Side-chain swaps in a minibinder against a DUF4440 protein

The target was a bacterial DUF4440 domain-containing protein.

Target sequence: MKRTPMIAALALSTVSGATAQPQTVQPRAATSTEQAVRQQDERRIRAQITADTVALRRIYADDFLGIGPTGVVRGKADVIADFTSHALTYQSITTAEVRVRVYGSTAVETGRSTMVGRDRGKAVPRENRFTRVWVMKAGRWQLVANHYSVMTSQ

Starting binder sequence: MIKLLKEAPDSYLFMVRYYDRDLGGPAIEYIKYDKGDKTPEEAARDIAKMMRERERERERERERRR

Predicted complex (target, then binder):
């Protein structure tokens, strides 16, 4: 494909290079699909901080499954109830090291999250790494899985 | 950059974009600021001050790890 008008800006910054080579040290431009996934995650973060459960219901897939840092499993209804009841509140959320890998209609997002918040009166783990899985359904990326690991002291 | 995104009855929602020197890259932080009697401008100044103090703390931590 020589012409891709819809994604020309995503030309991979086609900083070519072999996959095992300097390509890994050069910043690479995000594709429009990667940007769409990141934008959905930013919407999710804003909704969590403001306890906007209408937005959360649209972002979380009905079959969503989340695994917290202690192995506790929560579905979509559990997540929504936590915000409706204010059992879970966030003062701030920072993301960094975000990478999105797209596999057709599925995307895997990884990164680092610094969170200030409370869960049932206890401070949430502050420093975490995450893996999120997104699926394109009905014209929008929806979150189907979220898994956190606490960054402990080394 | 500090940007006000939304005002709620008791809080402001801010977005802060900055360069994280420990990660060598961009970071985005969303903050719910409990506003009390503060204006958005006063709240943004408080956030800027907090960011500066946090960077000083991080610099001290880097020196200690060295």
């Amino acid at each position: 494909m020589k012409r891709t008008p819809m994604i020309a800006a995503l030309a991979l910054s086609t900083v070519s290079g072999a996959t095992a080579q300097p390509q890994t040290v050069q910043p690479r431009a995000a594709t429009s699909t990667e940007q769409a996934v990141r934008q959905q995650d930013e919407r999710r973060i804003r909704a969590q901080i403001t306890a906007d459960t209408v937005a959360l219901r649209r972002i979380y897939a009905d079959d969503f499954l989340g695994i917290g840092p202690t192995g506790v499993v929560r579905g979509k209804a559990d997540v929504i109830a936590d915000f409706t009841s204010h059992a879970l509140t966030y003062q701030s959320i920072t993301t960094a090291e975000v990478r999105v890998r797209v596999y057709g209609s599925t995307a895997v997002e990884t990164g680092r999250s610094t969170m200030v918040g409370r869960d049932r009166g206890k401070a949430v783990p502050r420093e975490n790494r995450f893996t999120r899985v997104w699926v394109m359904k009905a014209g929008r990326w929806q979150l189907v899985a979220n898994h956190y690991s606490v960054m402990t002291s080394q | 950059m500090i940007k006000l995104l939304k005002e709620a009855p008791d809080s402001y929602l801010f977005m802060v974009r900055y360069y994280d020197r420990d990660l060598g890259g961009p970071a985005i932080e969303y903050i719910k600021y409990d506003k009390g009697d503060k204006t958005p401008e006063e709240a943004a100044r408080d956030i800027a001050k907090m960011m500066r103090e946090r960077e000083r703390e991080r610099e001290r931590e880097r020196e200690r790890r060295r």

Nothing was measured in a lab: all structures and outcomes were computed predictions.

The first round put threonine in place of the binder's Tyr18, a second-strand residue that grazed target Thr94. The Thr18 variant was predicted to bind about as strongly as the starting design, which remained the running best. Threonine made no steady target contact, while binder Tyr30 gained a hydrogen bond to target Glu42 and binder Leu13 lost its contact with target Ile49. The ring at position 18 seemed dispensable.

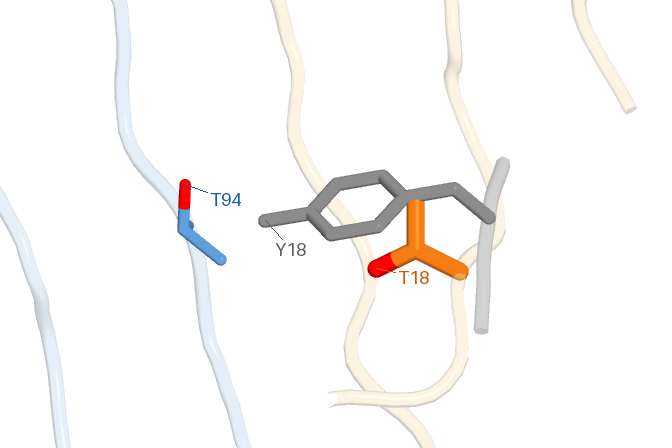
Threonine (orange) in place of binder Tyr18 (gray), with target Thr94 (blue). These views use one predicted model apiece and draw its polar contacts as dashes; only those that persist from model to model count as bonds in the text.

Next came arginine in place of Leu13, which lay on the second strand against Arg46 and Ile49 of a target helix. What this swap produced was far weaker predicted binding, and it was dropped. The binder could no longer be placed reliably. A long, positive side chain beside target Arg46 may have traded snug nonpolar packing for repulsion.

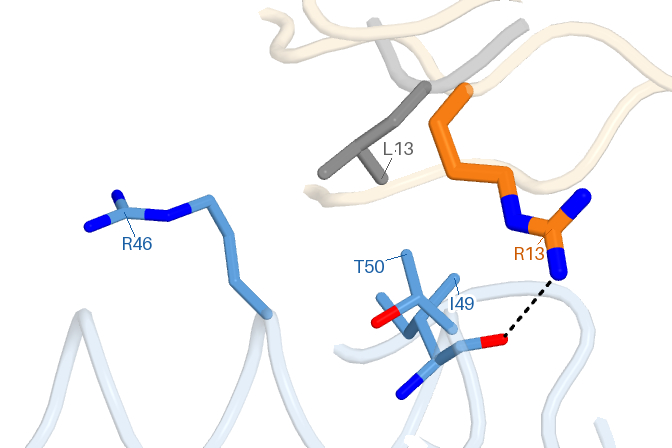
Arginine in place of binder Leu13, with target Arg46, Ile49 and Thr50.

Round three tried phenylalanine in place of Tyr30, a third-strand residue that touched target Ile45, Arg46 and Ile49 and shared a backbone hydrogen bond with Ile93. Given this swap, the variant was expected to roughly equal the running best in binding, so tyrosine stayed. Phenylalanine kept those contacts and also met target Glu42, which gained a salt bridge to binder Arg17. The ring apparently sufficed here without its hydroxyl.

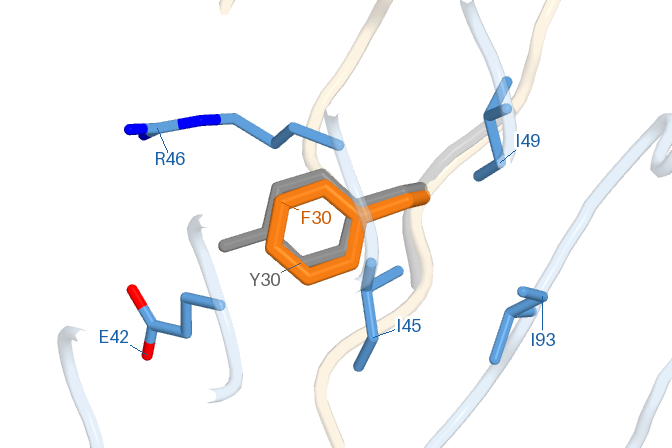
Phenylalanine in place of binder Tyr30, with target Glu42, Ile45, Arg46, Ile49 and Ile93.

Threonine then went in place of Ala27, on the third strand, where the binder brushed target Thr94, Thr95 and Ala96. The Thr27 variant was predicted to bind less strongly and was set aside. No dependable bound arrangement emerged. A branched side chain may have been awkward so near the target's strand.

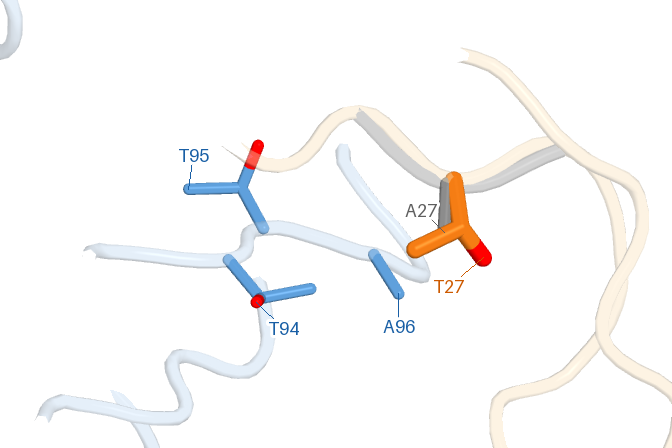
Threonine in place of binder Ala27, with target Thr94, Thr95 and Ala96.

Round five put glycine in place of Ala27, beside the same target stretch. The predicted result was weaker binding, and alanine stayed. The complex was again uncertain. Bulk could not explain this loss, but glycine's flexibility may have loosened the binder's strand.

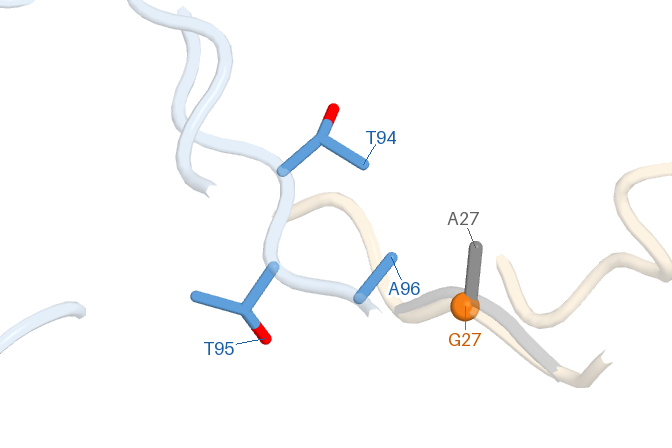
Glycine in place of binder Ala27, overlaid on the earlier pose, with target Thr94, Thr95 and Ala96.

Further along that strand, serine went in place of Ile31, which rested against target Ser92. With serine, the variant was expected to surpass the running best in binding, and it took over that role. Ser31 still touched target Ser92. A small polar partner plausibly suited that hydroxyl-bearing residue better than a bulky hydrocarbon did.

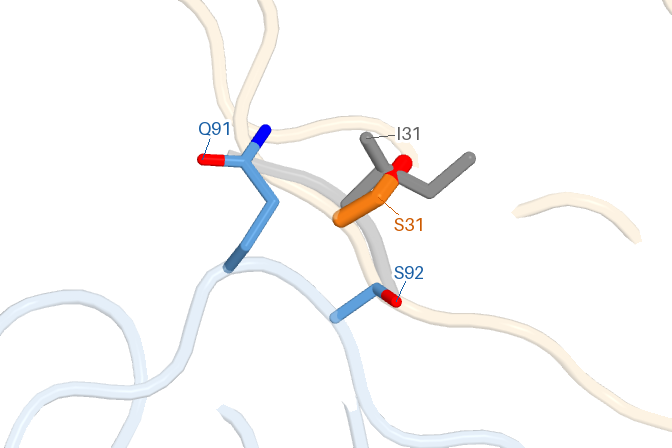
Serine in place of binder Ile31, with target Gln91 and Ser92.

Round seven tried phenylalanine in place of Lys32, a third-strand residue that leaned on target Ile49 and Gln91 and hydrogen-bonded to Gln91 through the backbone. The Phe32 variant was predicted to bind far less strongly and was discarded. Its position on the target was unresolved. A rigid ring perhaps could not fit where the flexible, charged lysine had.

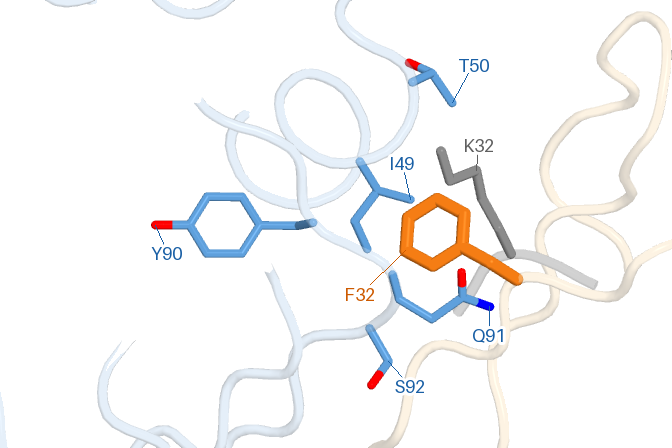
Phenylalanine in place of binder Lys32, overlaid on the earlier pose, with target Ile49, Tyr90 and Gln91.

In a binder loop, isoleucine went in place of Leu23, which at this stage touched target Arg112. What isoleucine produced was far tighter predicted binding, and it joined Ser31 in the running best. Ile23 lay against both Glu97 and Arg112 of the target. Branching nearer the backbone may have fitted their hydrocarbon stems better, although the contacts hardly explained so large a gain.

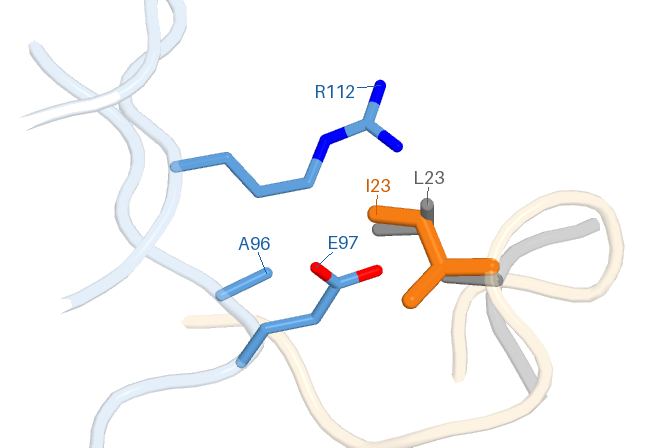
Isoleucine in place of binder Leu23, with target Ala96, Glu97 and Arg112.

Round nine put aspartate in place of that Ile23, against target Glu97 and Arg112. Given aspartate, the variant was expected to fall short of the running best in binding, so isoleucine stayed. The binder shifted, and Asp23 touched both residues, forming a salt bridge with Arg112 but bringing its negative charge close to Glu97. Repulsion and the loss of nonpolar surface likely outweighed the new bridge.

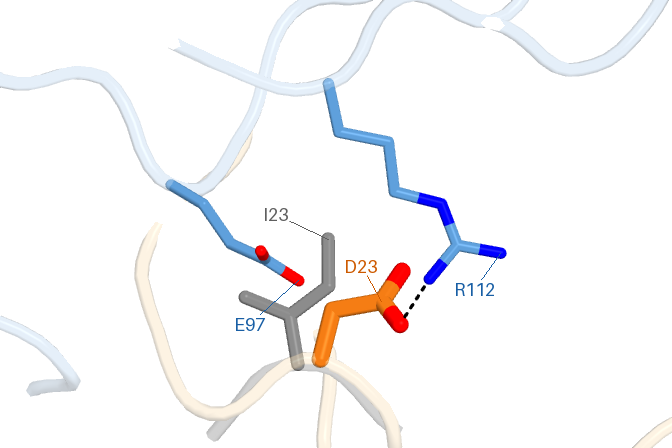
Aspartate in place of binder Ile23, with the old binder overlaid on the new pose beside target Glu97 and Arg112.

Aspartate was next tried in place of Leu13, the neighbor of target Arg46 and Ile49. The Asp13 variant was computed to bind far less strongly and was not kept. It gave no trustworthy complex. Since charges of both signs had fared badly, losing leucine's nonpolar packing seemed a better explanation than repulsion alone.

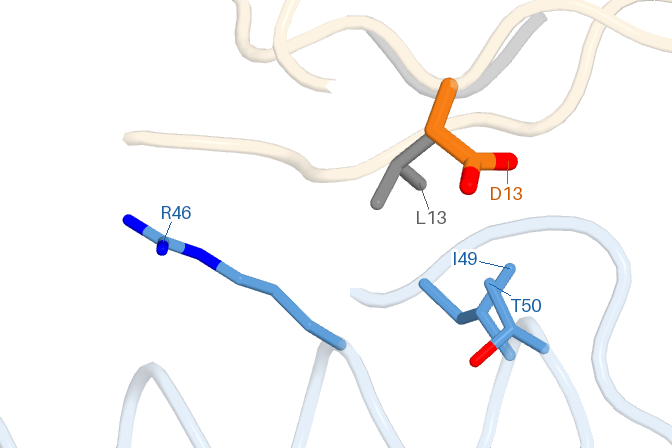
Aspartate in place of binder Leu13, overlaid on the earlier pose, with target Arg46, Ile49 and Thr50.

Round eleven put tyrosine in place of Lys32, whose steady contacts were now its backbone hydrogen bonds with target Gln91. This produced much weaker modelled binding, and lysine stayed. No clear binding position was found. Adding a hydroxyl apparently did not make a ring acceptable here.

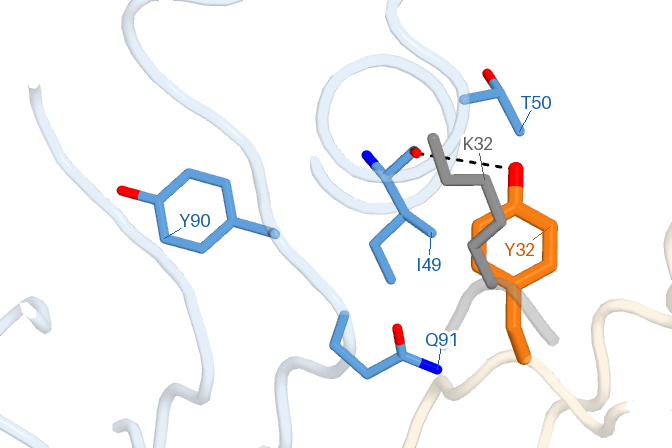
Tyrosine in place of binder Lys32, with target Ile49, Thr50, Tyr90 and Gln91.

Valine then went in place of Ala27, which still skimmed target Thr94, Thr95 and Ala96. With valine, the variant was expected to trail the running best in binding and was dropped. Val27 made the same faint contacts, which left the loss unexplained, although it fitted the idea that branching was unwelcome here.

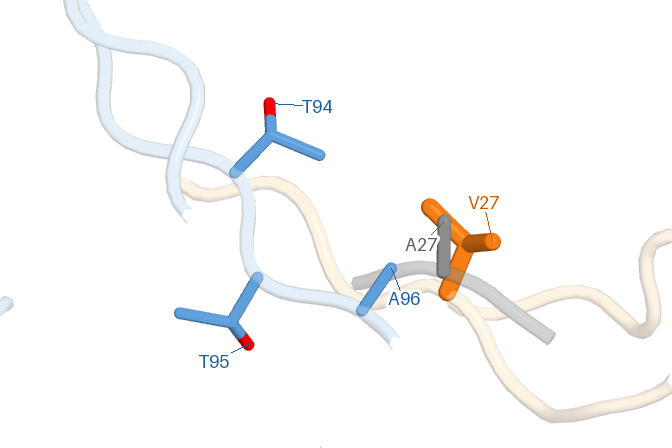
Valine in place of binder Ala27, with target Thr94, Thr95 and Ala96.

Round thirteen returned to threonine in place of Ala27, beside those same target residues, now in a binder carrying Ile23 and Ser31. This variant was predicted to bind less strongly, and alanine remained. Thr27 and Ile23 both settled against target Ala96, and binder Lys32 reached target Ile49. The added contacts brought no predicted benefit, perhaps because accommodating the branch strained the strand pairing.

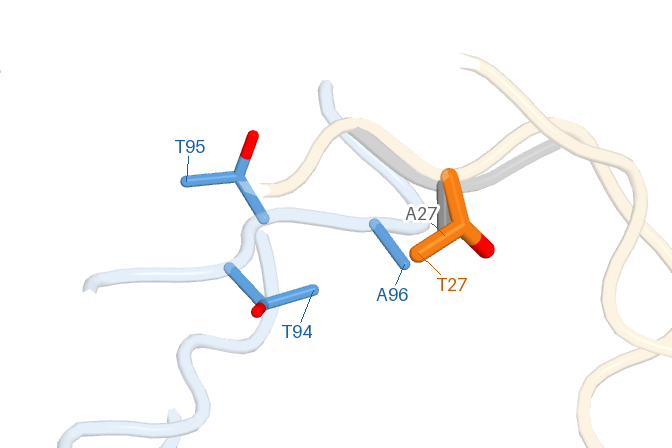
Threonine in place of binder Ala27, with target Thr94, Thr95 and Ala96.

Next, threonine went in place of Ser31, which touched target Ser92. What the swap produced was essentially unaltered predicted binding, so serine stayed. Thr31 only grazed target Ile49, Gln91 and Ser92. Because threonine branches as isoleucine does, the earlier gain here more likely reflected size or polarity than the removal of a branch.

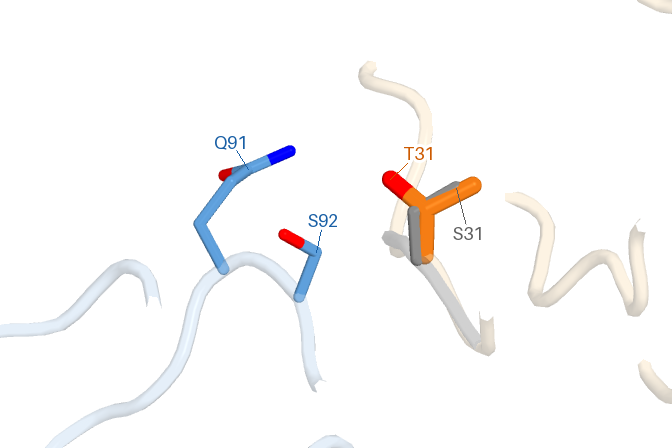
Threonine in place of binder Ser31, with target Gln91 and Ser92.

Round fifteen put leucine in place of Glu29, a third-strand residue lying against target Thr94. Given leucine, the variant was expected to roughly match the running best in binding and was not adopted. The binder shifted, leaving Leu29 in light contact with target Ile7, Ser92, Ile93 and Thr94. Binder Lys32 gained contact with target Ile49, while binder Tyr30 and Ser31 lost their packing against target Arg46 and Ser92, respectively. These changes may have offset one another.

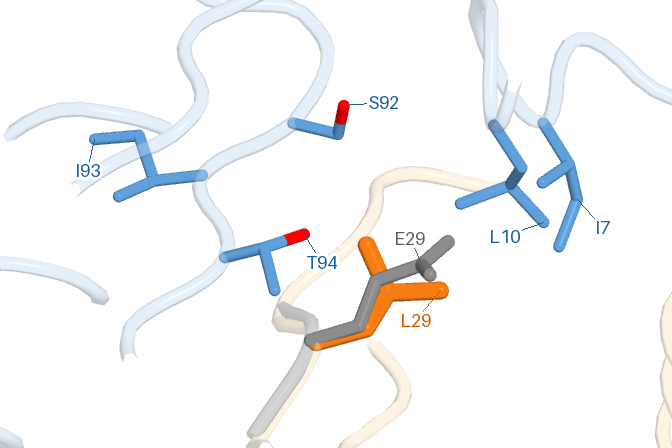
Leucine in place of binder Glu29, with the old binder overlaid on the new pose beside target Ile7, Ser92, Ile93 and Thr94.

On the first strand, glutamine went in place of Leu5, which rested on target Arg46. The Gln5 variant was predicted to bind more strongly and became the running best. Glutamine kept that contact, binder Tyr30 gained a hydrogen bond to the same arginine, and binder Lys32 met target Ile49. A polar amide may have suited the charged arginine better, though the benefit could have come through those other contacts.

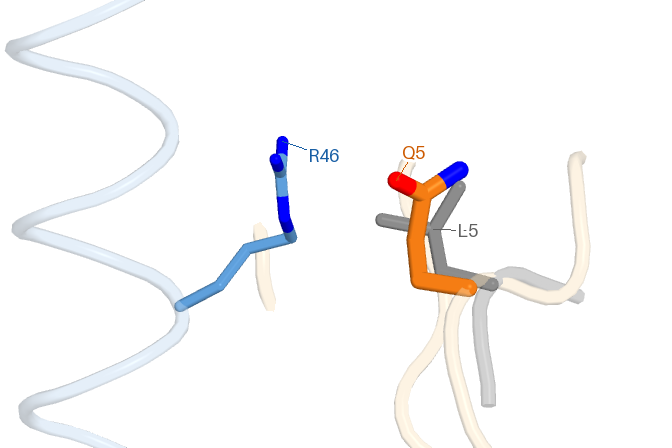
Glutamine in place of binder Leu5, with target Arg46.

Round seventeen tried aspartate in place of Lys32, then touching target Ile49 and hydrogen-bonded to Gln91. The computed result was far weaker binding, and lysine was retained. The bound structure was too uncertain to read. Like the two rings, aspartate lacked lysine's flexible reach and positive charge, either of which might have mattered.

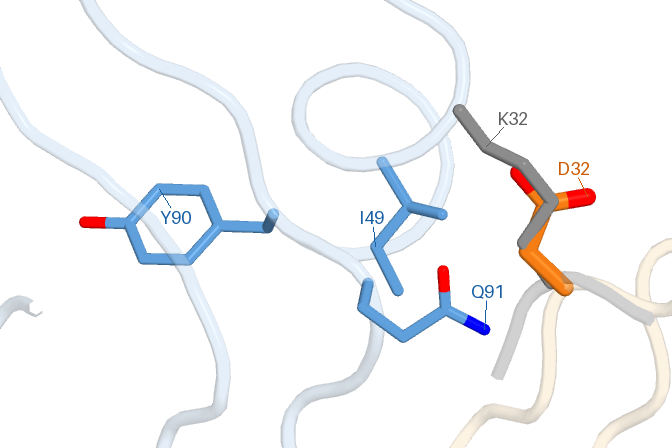
Aspartate in place of binder Lys32, overlaid on the earlier pose, with target Ile49, Tyr90 and Gln91.

Phenylalanine then went in place of Leu13, still nestled against target Arg46 and Ile49. Given this swap, the variant was expected to fall far short of the running best in binding and was rejected. The binder shifted, with Phe13 against target Ile49 and Thr50. Binder Gln5 gained a hydrogen bond to target Arg46, but binder Tyr30 lost both its bond and its packing there, and binder Lys32 left target Ile49. Being nonpolar was apparently not enough without leucine's size and shape.

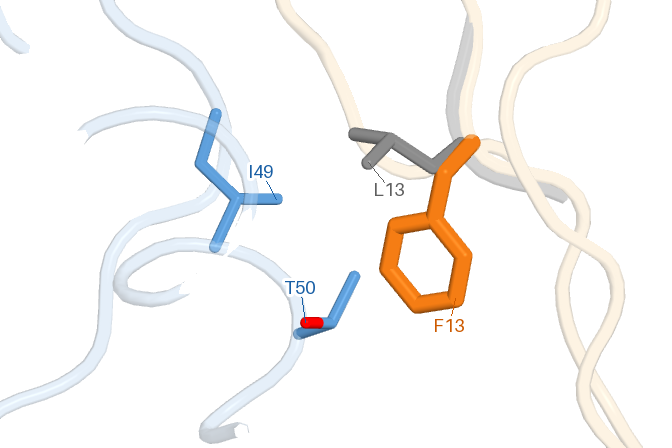
Phenylalanine in place of binder Leu13, with the old binder overlaid on the new pose beside target Ile49 and Thr50.

The best design overall carried glutamine in place of Leu5, isoleucine in place of Leu23 and serine in place of Ile31. It was predicted to bind far more strongly than the starting design, with a confidently modelled interface.

Final binder sequence: MIKLQKEAPDSYLFMVRYYDRDIGGPAIEYSKYDKGDKTPEEAARDIAKMMRERERERERERERRR

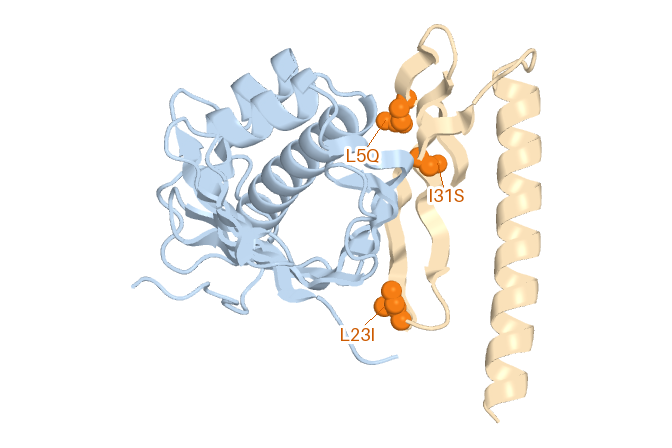
The final complex, with the target pale blue, the binder pale orange and the changed side chains as orange spheres.

The predictions favored a binder whose third strand paired with the target's, through backbone hydrogen bonds from Ile28, Tyr30 and Lys32 to target Thr95, Ile93 and Gln91. Against the target helix, they favored leucine at binder position 13, an aromatic ring at 30, lysine at 32 and polar glutamine at 5, with binder Arg17 forming a salt bridge to target Glu42. Elsewhere they preferred isoleucine at 23 against target Glu97 and Arg112, a small hydroxyl-bearing residue at 31, and alanine at 27. Binder positions 18 and 29 each tolerated the one swap tried. The predictions argued against charge or a bulky ring at 13, rings or aspartate at 32, aspartate at 23, and glycine or branched side chains at 27.